The target, a Corynebacterium transposase or one domain of it: MSQQRQKYTPEYRREAANLVIESQRPIAHVAKELGVAPSLLGRWVKNERQRLRILRWAKRGGSSCGECSSAS

The starting binder, a nanobody: DVQLVESGGGLVNPGGSLRLSCAASGRTISDDIMGWFRQAPGKEREFVVAITGAGTTYDAVSLEGRFTISRDNAKNTVYLQINSLRPEDTAVYYCASAVPTGDDDDDPENDITYWGQGTLVTVSS

Structure prediction before any mutation:
């Protein structure tokens, strides 16, 4: 069975990642508190850092809609 | 010396499609954040789309997915595909590169942004 198939909302993933980013706390500690796998939370943090970098860059280069959609 | 040169702009009919190109020189862009911005007459420049070195793309939600960025690393070029063109899409389109300084991944104020000269897209009304 794969934890990758468990459904987490985009909002939950973002909130969990931001707990790590804003607090500077170790991923393992926050993952334990939330009851999620550390590798899964680590992936959410990586994705959120990249999203935030793009959003800030977009605002520096011009006006923004406040959010970007990801697609690959 | 980094240069970004846009091309492919022109006059198009509403509902049409257009592909813009941005050829980069002086730097290999395969690992850079690349993006497109646009500025309509009398308006602030606005974000359109970006692509990361890993190939993940981000677009402005207000543009409803009509704008797609892609990268051809062999040609050191990024593209902007614009579909279902509307008169409000009339703007100068700018290619941009975000090159991190390496100090802080979380703070884009450390990034250097290189801009192209722009290419004009006019959608007839």
């Amino acid at each position: 069975m794969s934890q990758q198939r468990q459904k987490y909302t985009p909002e939950y993933r973002r909130e969990a990642a931001n707990l790590v980013i804003e607090s500077q706390r170790p991923i393992a500690h926050v993952a334990k508190e939330l009851g999620v796998a550390p590798s899964l939370l680590g992936r959410w943090v990586k994705n959120e850092r990249q999203r935030l970098r793009i959003l800030r860059w977009a605002k520096r280069g011009g006006s923004s809609c406040g959010e970007c959609s990801s697609a690959s | 010396d980094v240069q970004l040169v846009e091309s492919g702009g022109g006059l198009v009919n509403p509902g049409g499609s257009l592909r813009l190109s941005c050829a980069a020189s002086g730097r290999t862009i395969s690992d850079d954040i690349m993006g497109w911005f646009r500025q309509a007459p009398g308006k602030e420049r606005e974000f359109v789309v970006a692509i990361t070195g890993a190939g993940t793309t981000y677009d402005a939600v207000s543009l409803e997915g009509r704008f797609t960025i892609s990268r051809d690393n062999a040609k050191n070029t990024v593209y902007l595909q614009i579909n279902s063109l509307r008169p409000e899409d009339t703007a100068v389109y700018y290619c941009a590169s975000a090159v991190p300084t390496g100090d802080d991944d979380d703070d884009p104020e450390n990034d250097i942004t290189y801009w192209g000269q722009g290419t004009l897209v006019t959608v007839s009304s």

The site is a target helix and the tail that follows it. Binder I33, F37, A50, A96 and A98 cover target I54 and W57 between them, CDR3 meets the target's R53, R56 and R60, and CDR2 runs along the tail. Numbering is sequential along each chain, rather than by an antibody scheme. All structures and binding effects here are computed, not measured.

## Mutant 1

What happens with I33V in CDR1, together with P100V and D107W in CDR3?

Result: Predicted affinity is higher, and the changes are carried forward. Where P100 only grazed target R53, V100 lies against target R49, Q50 and R53. V33 trades target R53 for Q50, and W107 reaches target Q24 and R49. The binder shifts, letting its D31 pair with target K46. No single change can take the credit.

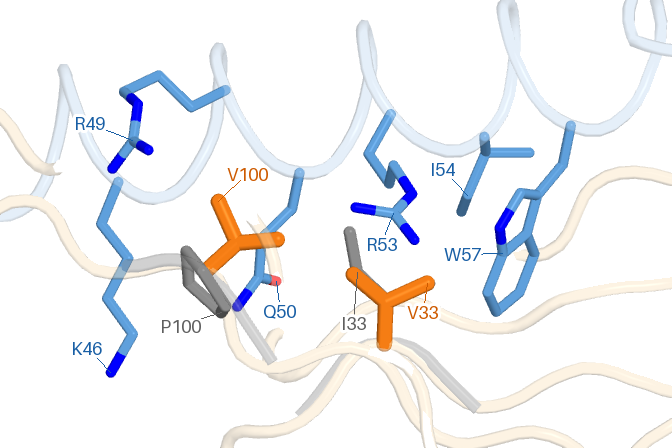
I33V and P100V near target Q50, R53 and W57, with old side chains gray (overlaid on the new pose), new ones orange and the target blue. Dashes in these pictures mark polar contacts in a single prediction; the text goes by what most predictions agree on, which may be fewer bonds.

## Mutant 2

How do A50S and T52D in CDR2 fare alongside V100I?

Result: The mutant has lower predicted affinity. S50 and I100 keep their predecessors' partners, but D52 loosens the contact with target Q50, and binder F47 leaves target I54. Polar groups may be unwelcome beside the hydrophobic target I54 and W57.

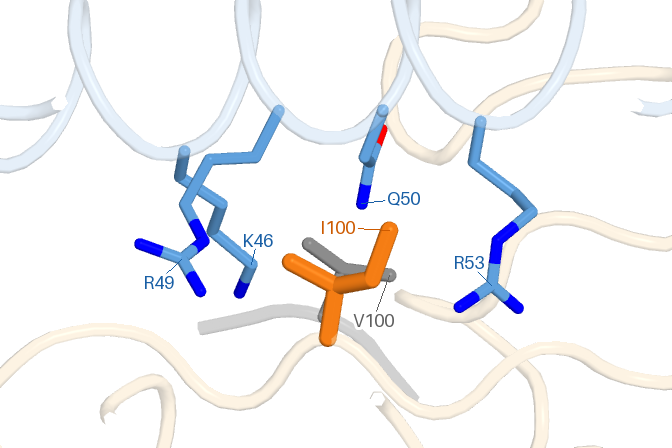
V100I beside target R49, Q50 and R53.

## Mutant 3

What do A98W, V100Q and D103Y do in CDR3?

Result: Predicted affinity is far lower. W98 adds target I54, Q100 replaces valine's broad contact with a hydrogen bond to target Q50, and Y103 finds no partner. The binder moves and its D31 loses both bonds, perhaps because tryptophan needs too much room.

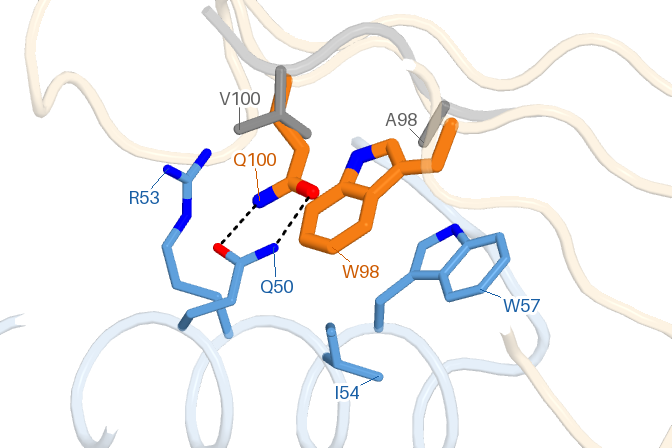
V100Q and A98W with target Q50, R53, I54 and W57.

## Mutant 4

Suppose V33N is combined with two reversions, V100P and W107D. What follows?

Result: The model predicts lower affinity. N33 keeps target I54 but loses Q50 and W57, P100 has no steady contact, and D107 only brushes target R53. Several starting framework contacts return. A polar amide probably suits this hydrophobic patch poorly, though it is not tested alone.

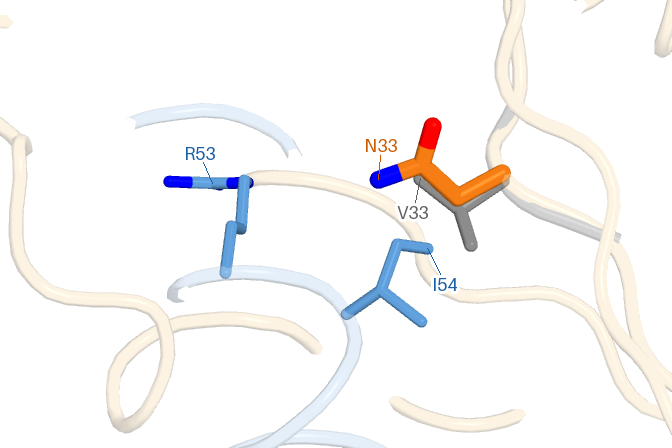
V33N near target R53 and I54.

## Mutant 5

What is the effect of Y58L in CDR2 with D103S in CDR3?

Result: Computed affinity is much lower. L58 keeps target R51 and I54 and adds L55, while S103 loses a faint contact with target I27. These local differences hardly explain the drop, but the binder also shifts, separating its D31 and V33 from target Q50.

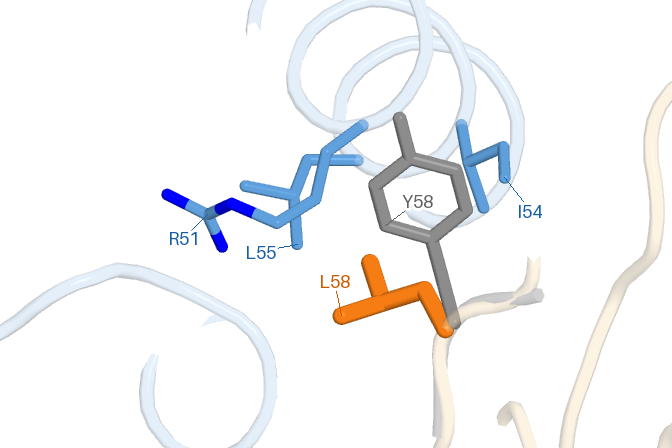
Y58L with target R51, I54 and L55.

## Mutant 6

How does T57A, alone in CDR2, compare with the best design so far?

Result: Predicted affinity is higher, so T57A stays. T57 had no steady contact, whereas A57 rests on target C68 and forms a backbone-to-backbone hydrogen bond with it. In the shifted pose, binder T56 and Y58 meet target E67. The smaller side chain seems to let the tail lie along CDR2.

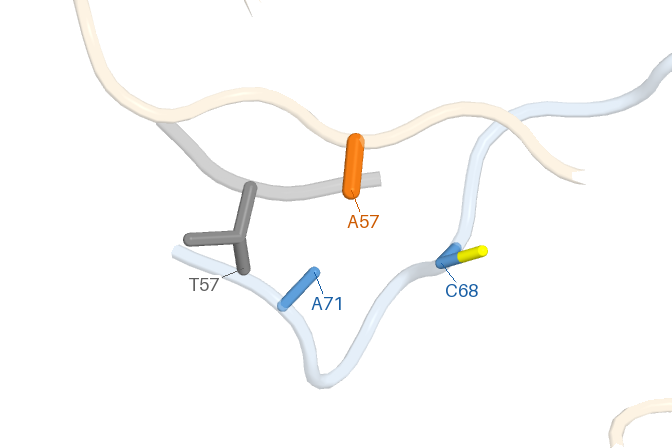
T57A with target C68 and A71.

## Mutant 7

What does G53R do in CDR2?

Result: It gives far lower predicted affinity. Binder G53 made a backbone hydrogen bond to target Q50, and the arginine holds nothing. Binder D31 and V33 lose Q50 too as the pose changes. A long, positive side chain is plausibly a poor match for this arginine-rich helix.

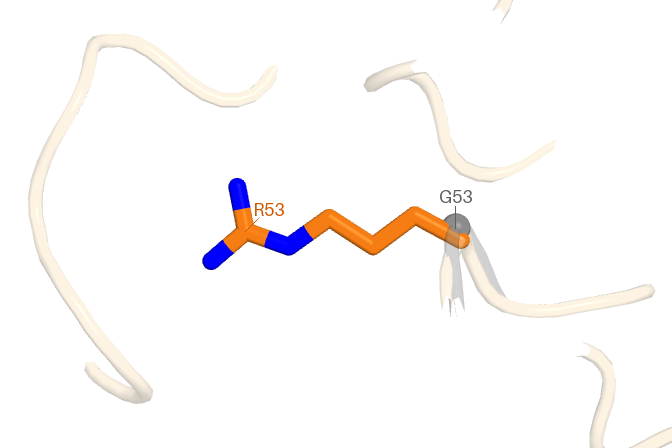
G53R, with no target residue near enough to draw.

## Mutant 8

What comes of V100P and G102S in CDR3?

Result: Predicted affinity is about the same, and neither change is kept. Position 100 loses target R49, Q50 and R53, and position 102 loses its backbone bond to R49. New contacts may compensate: binder D106 reaches target P26 and I27, and binder A96 returns to target W57.

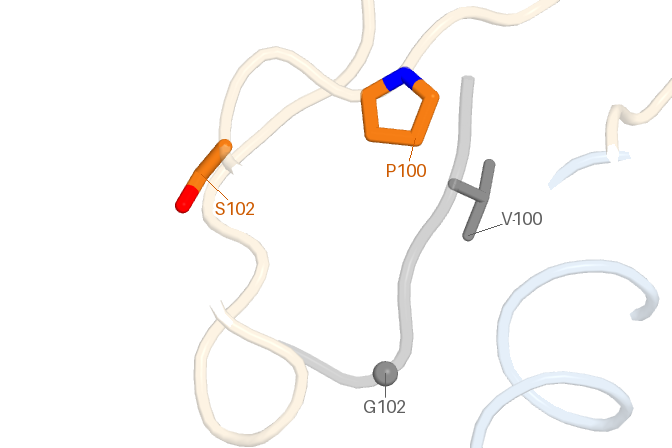
V100P and G102S, with no target residue in drawing range.

## Mutant 9

And if CDR3 instead receives G102E and W107D?

Result: This pair has higher predicted affinity and is carried forward. E102 keeps glycine's backbone bond to target R49 and adds contacts with target I27, G42, V45 and K46. D107 gives up tryptophan's contact with target R53, while binder D106 gains a salt bridge to R49. Added reach and negative charge may both suit this basic surface.

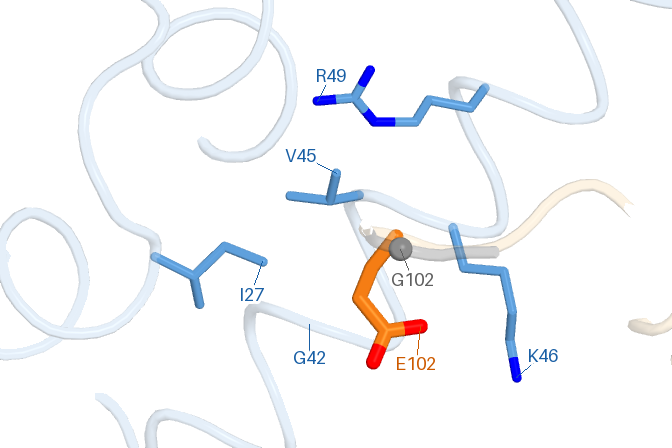
G102E among target I27, G42, V45, K46 and R49.

## Mutant 10

How does E102D, one methylene shorter, perform?

Result: Affinity is predicted to be lower. D102 retains most contacts but no longer reaches target G42, and binder D106 moves its salt bridge from target R49 to R56. Since the charge is unchanged, glutamate's length appears to matter.

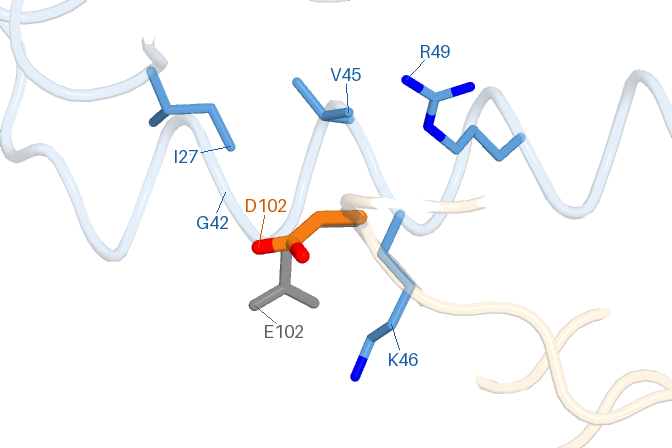
E102D with target I27, G42, V45, K46 and R49.

## Mutant 11

What about G35S, Y58L and D106L, one in each CDR?

Result: Modelled affinity is lower. S35 sits closer against target W57, and L58 adds target L55 and C65, but L106 forfeits the salt bridge to target R49. Binder V100 leaves R49 as well. The lost charge pair may contribute, although the earlier mutant with L58 also fared poorly.

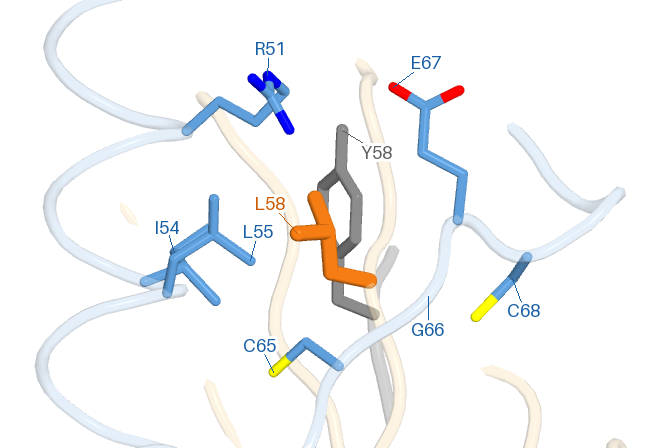
Y58L near target R51, I54, L55 and residues C65 to C68.

## Mutant 12

Does I112V in CDR3 make a difference?

Result: Predicted affinity is essentially unchanged, and I112 stays. Isoleucine only skimmed target R53, and valine bonds to it through the backbone, suggesting that this side chain contributes little.

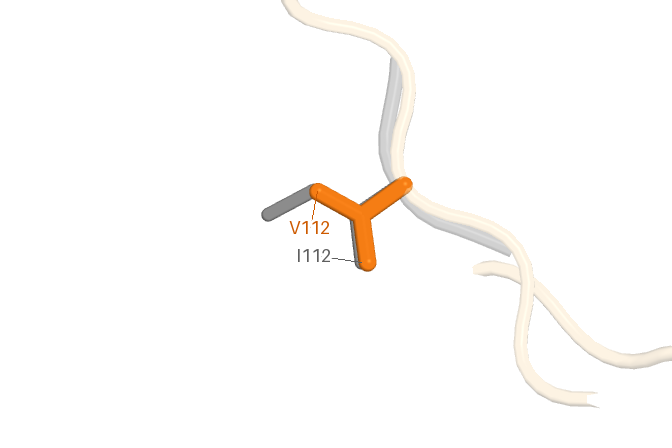
I112V, with no target residue close enough to show.

## Mutant 13

How do T52N, V100R and E102G work together?

Result: Predicted affinity ends up far lower. N52 loosens its hold on target Q50, R100 keeps only target R53, and G102 loses all of glutamate's contacts. The binder shifts. Removing an acid and adding a base likely works against the positive target surface.

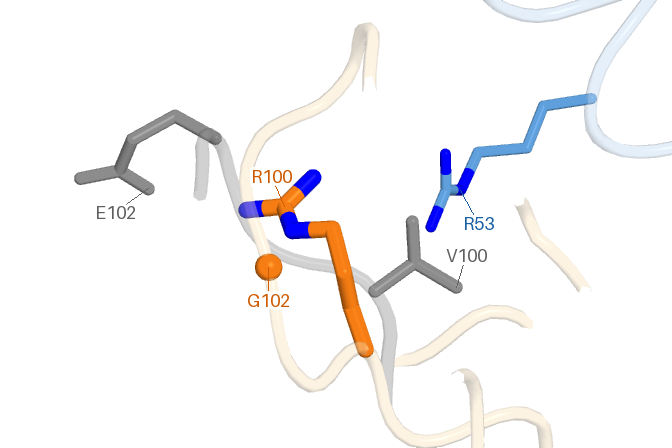
V100R and E102G with target R53.

## Mutant 14

What follows from D31F in CDR1, with G53A and Y58W in CDR2?

Result: Much lower affinity is predicted. F31 loses the salt bridge to target K46, and both F31 and A53 lose backbone bonds to target Q50. W58 gains target N47 but leaves the tail's G66 and E67. With the pose altered too, the blame cannot be divided.

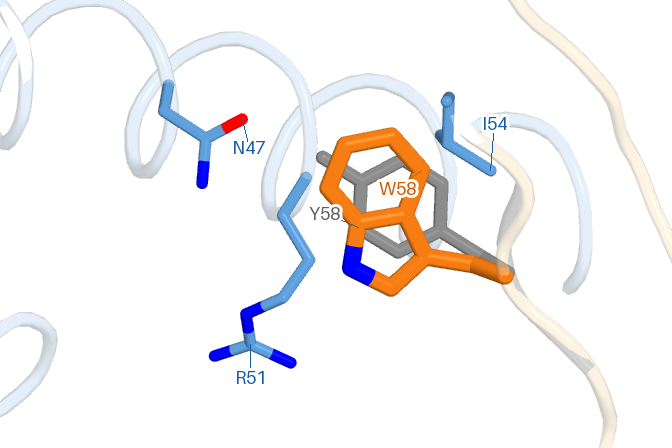
Y58W against target N47, R51 and I54.

## Mutant 15

What is the outcome of G53L with D104N in CDR3?

Result: Predicted affinity is lower. L53 keeps the backbone bond to target Q50 and adds target R43, K46 and N47, so a side chain can fit here. Neutral N104, however, loses the salt bridge to target R53 and the backbone bond to target R49, a plausible source of the decline.

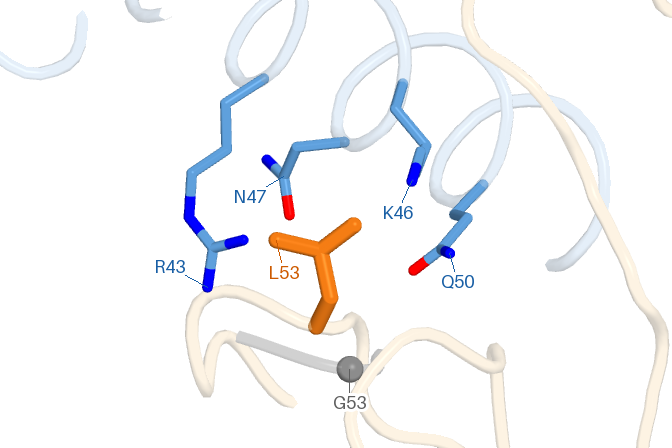
G53L beside target R43, K46, N47 and Q50.

## Mutant 16

How does the design respond to V33I, A96G and D104V?

Result: Its computed affinity is lower. I33 adds target R53 to valine's contacts, but G96 has no methyl group to rest on target W57, and V104 loses aspartate's bonds to target R49 and R53. Either loss could be responsible.

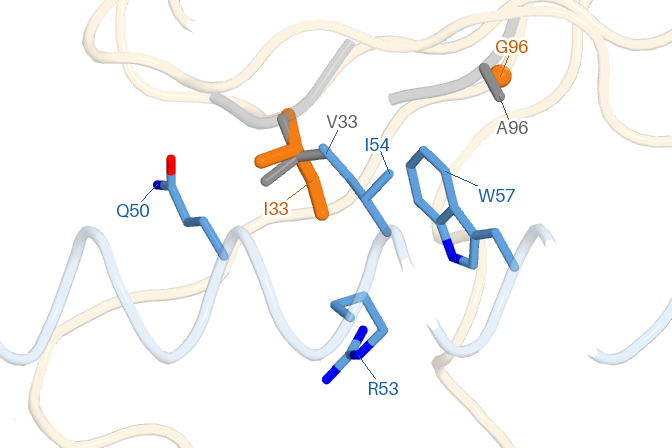
V33I and A96G near target Q50, R53, I54 and W57.

## Mutant 17

What happens with D31N and I112Y?

Result: Predicted affinity holds about level, and the pair is not kept. N31 gives up the salt bridge to target K46 but preserves the backbone bond to target Q50. Y112, like V112, bonds to target R53 through its backbone. The charge at position 31 appears dispensable.

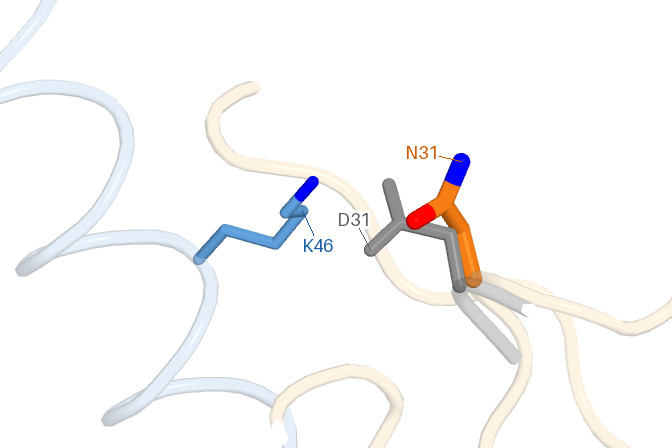
D31N near target K46.

## Mutant 18

What about D31E with D59S in CDR2?

Result: The predicted affinity is similar, and the best design so far stands. E31 reproduces both of aspartate's bonds. S59 stops touching target C68 but keeps the backbone pairing with target G66, which probably matters more than the side chain.

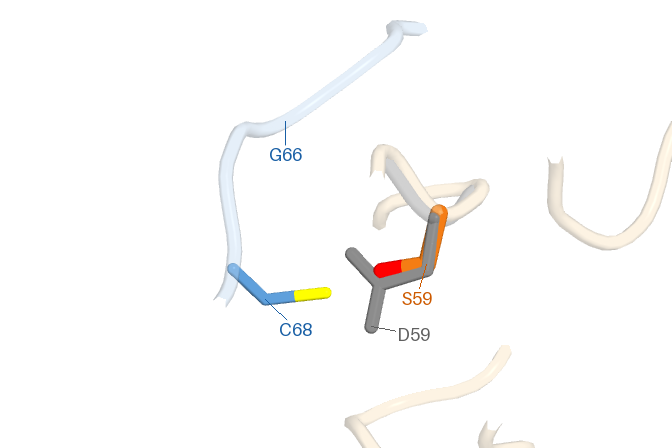
D59S with target G66 and C68.

## Mutant 19

What do V100I, D104N and D106W do in CDR3?

Result: They give lower predicted affinity. I100 keeps valine's packing but not its backbone bond to target Q50. N104 and W106 lose salt bridges to target R53 and R49 respectively, and W106 leans on target R56 instead. Removing two acids likely weakens the match to these arginines.

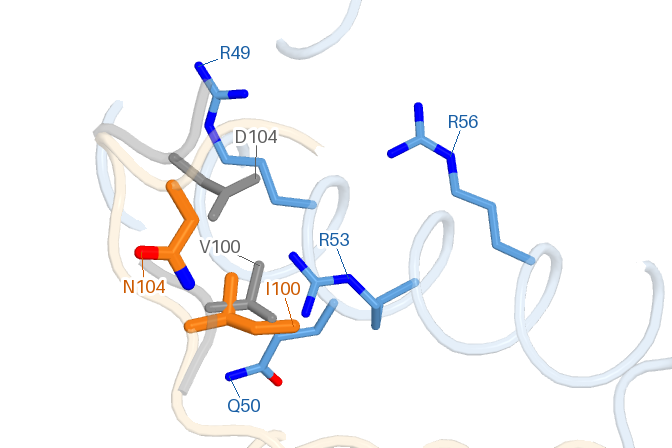
V100I and D104N with target R49, Q50, R53 and R56.

## What the target wants

The best design overall is mutant 9, which differs from the start by I33V, T57A, P100V and G102E. Its predicted affinity is far higher than the start's, and its interface is modelled with confidence.

Its sequence: DVQLVESGGGLVNPGGSLRLSCAASGRTISDDVMGWFRQAPGKEREFVVAITGAGTAYDAVSLEGRFTISRDNAKNTVYLQINSLRPEDTAVYYCASAVVTEDDDDDPENDITYWGQGTLVTVSS

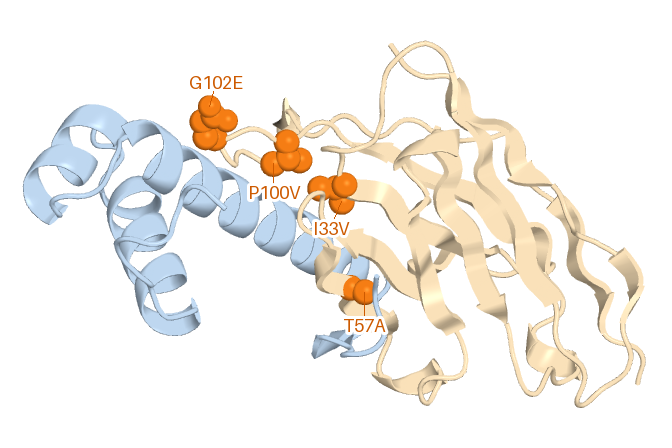
The whole final complex, with the target pale blue, the binder pale orange and the changed side chains as orange spheres.

The predictions favor a nonpolar cover for target I54 and W57, made from compact binder V33, A50, A96 and A98 beside the aromatic F37 and F47. For target R49, R53 and R56 they favor an acidic CDR3, with D104, D106 and D111, while position 102 does better with glutamate than with aspartate. V100 fits against the helix, although proline is tolerated in one setting.

Along the target's tail, the favored arrangement is backbone pairing through binder positions 57, 59 and 61, with a small alanine at 57 and tyrosine at 58. Backbone bonds from binder positions 31 and 53 to target Q50 also accompany the favored pose. Positions 31, 59 and 112 accept some variation in side chain.

The clearest things to avoid are arginine at binder position 53 and a shorter acid at 102. On evidence from combined changes only, the predictions also disfavor removing the acids at 104 and 106, replacing Y58, and putting polar or bulky groups over target I54 and W57.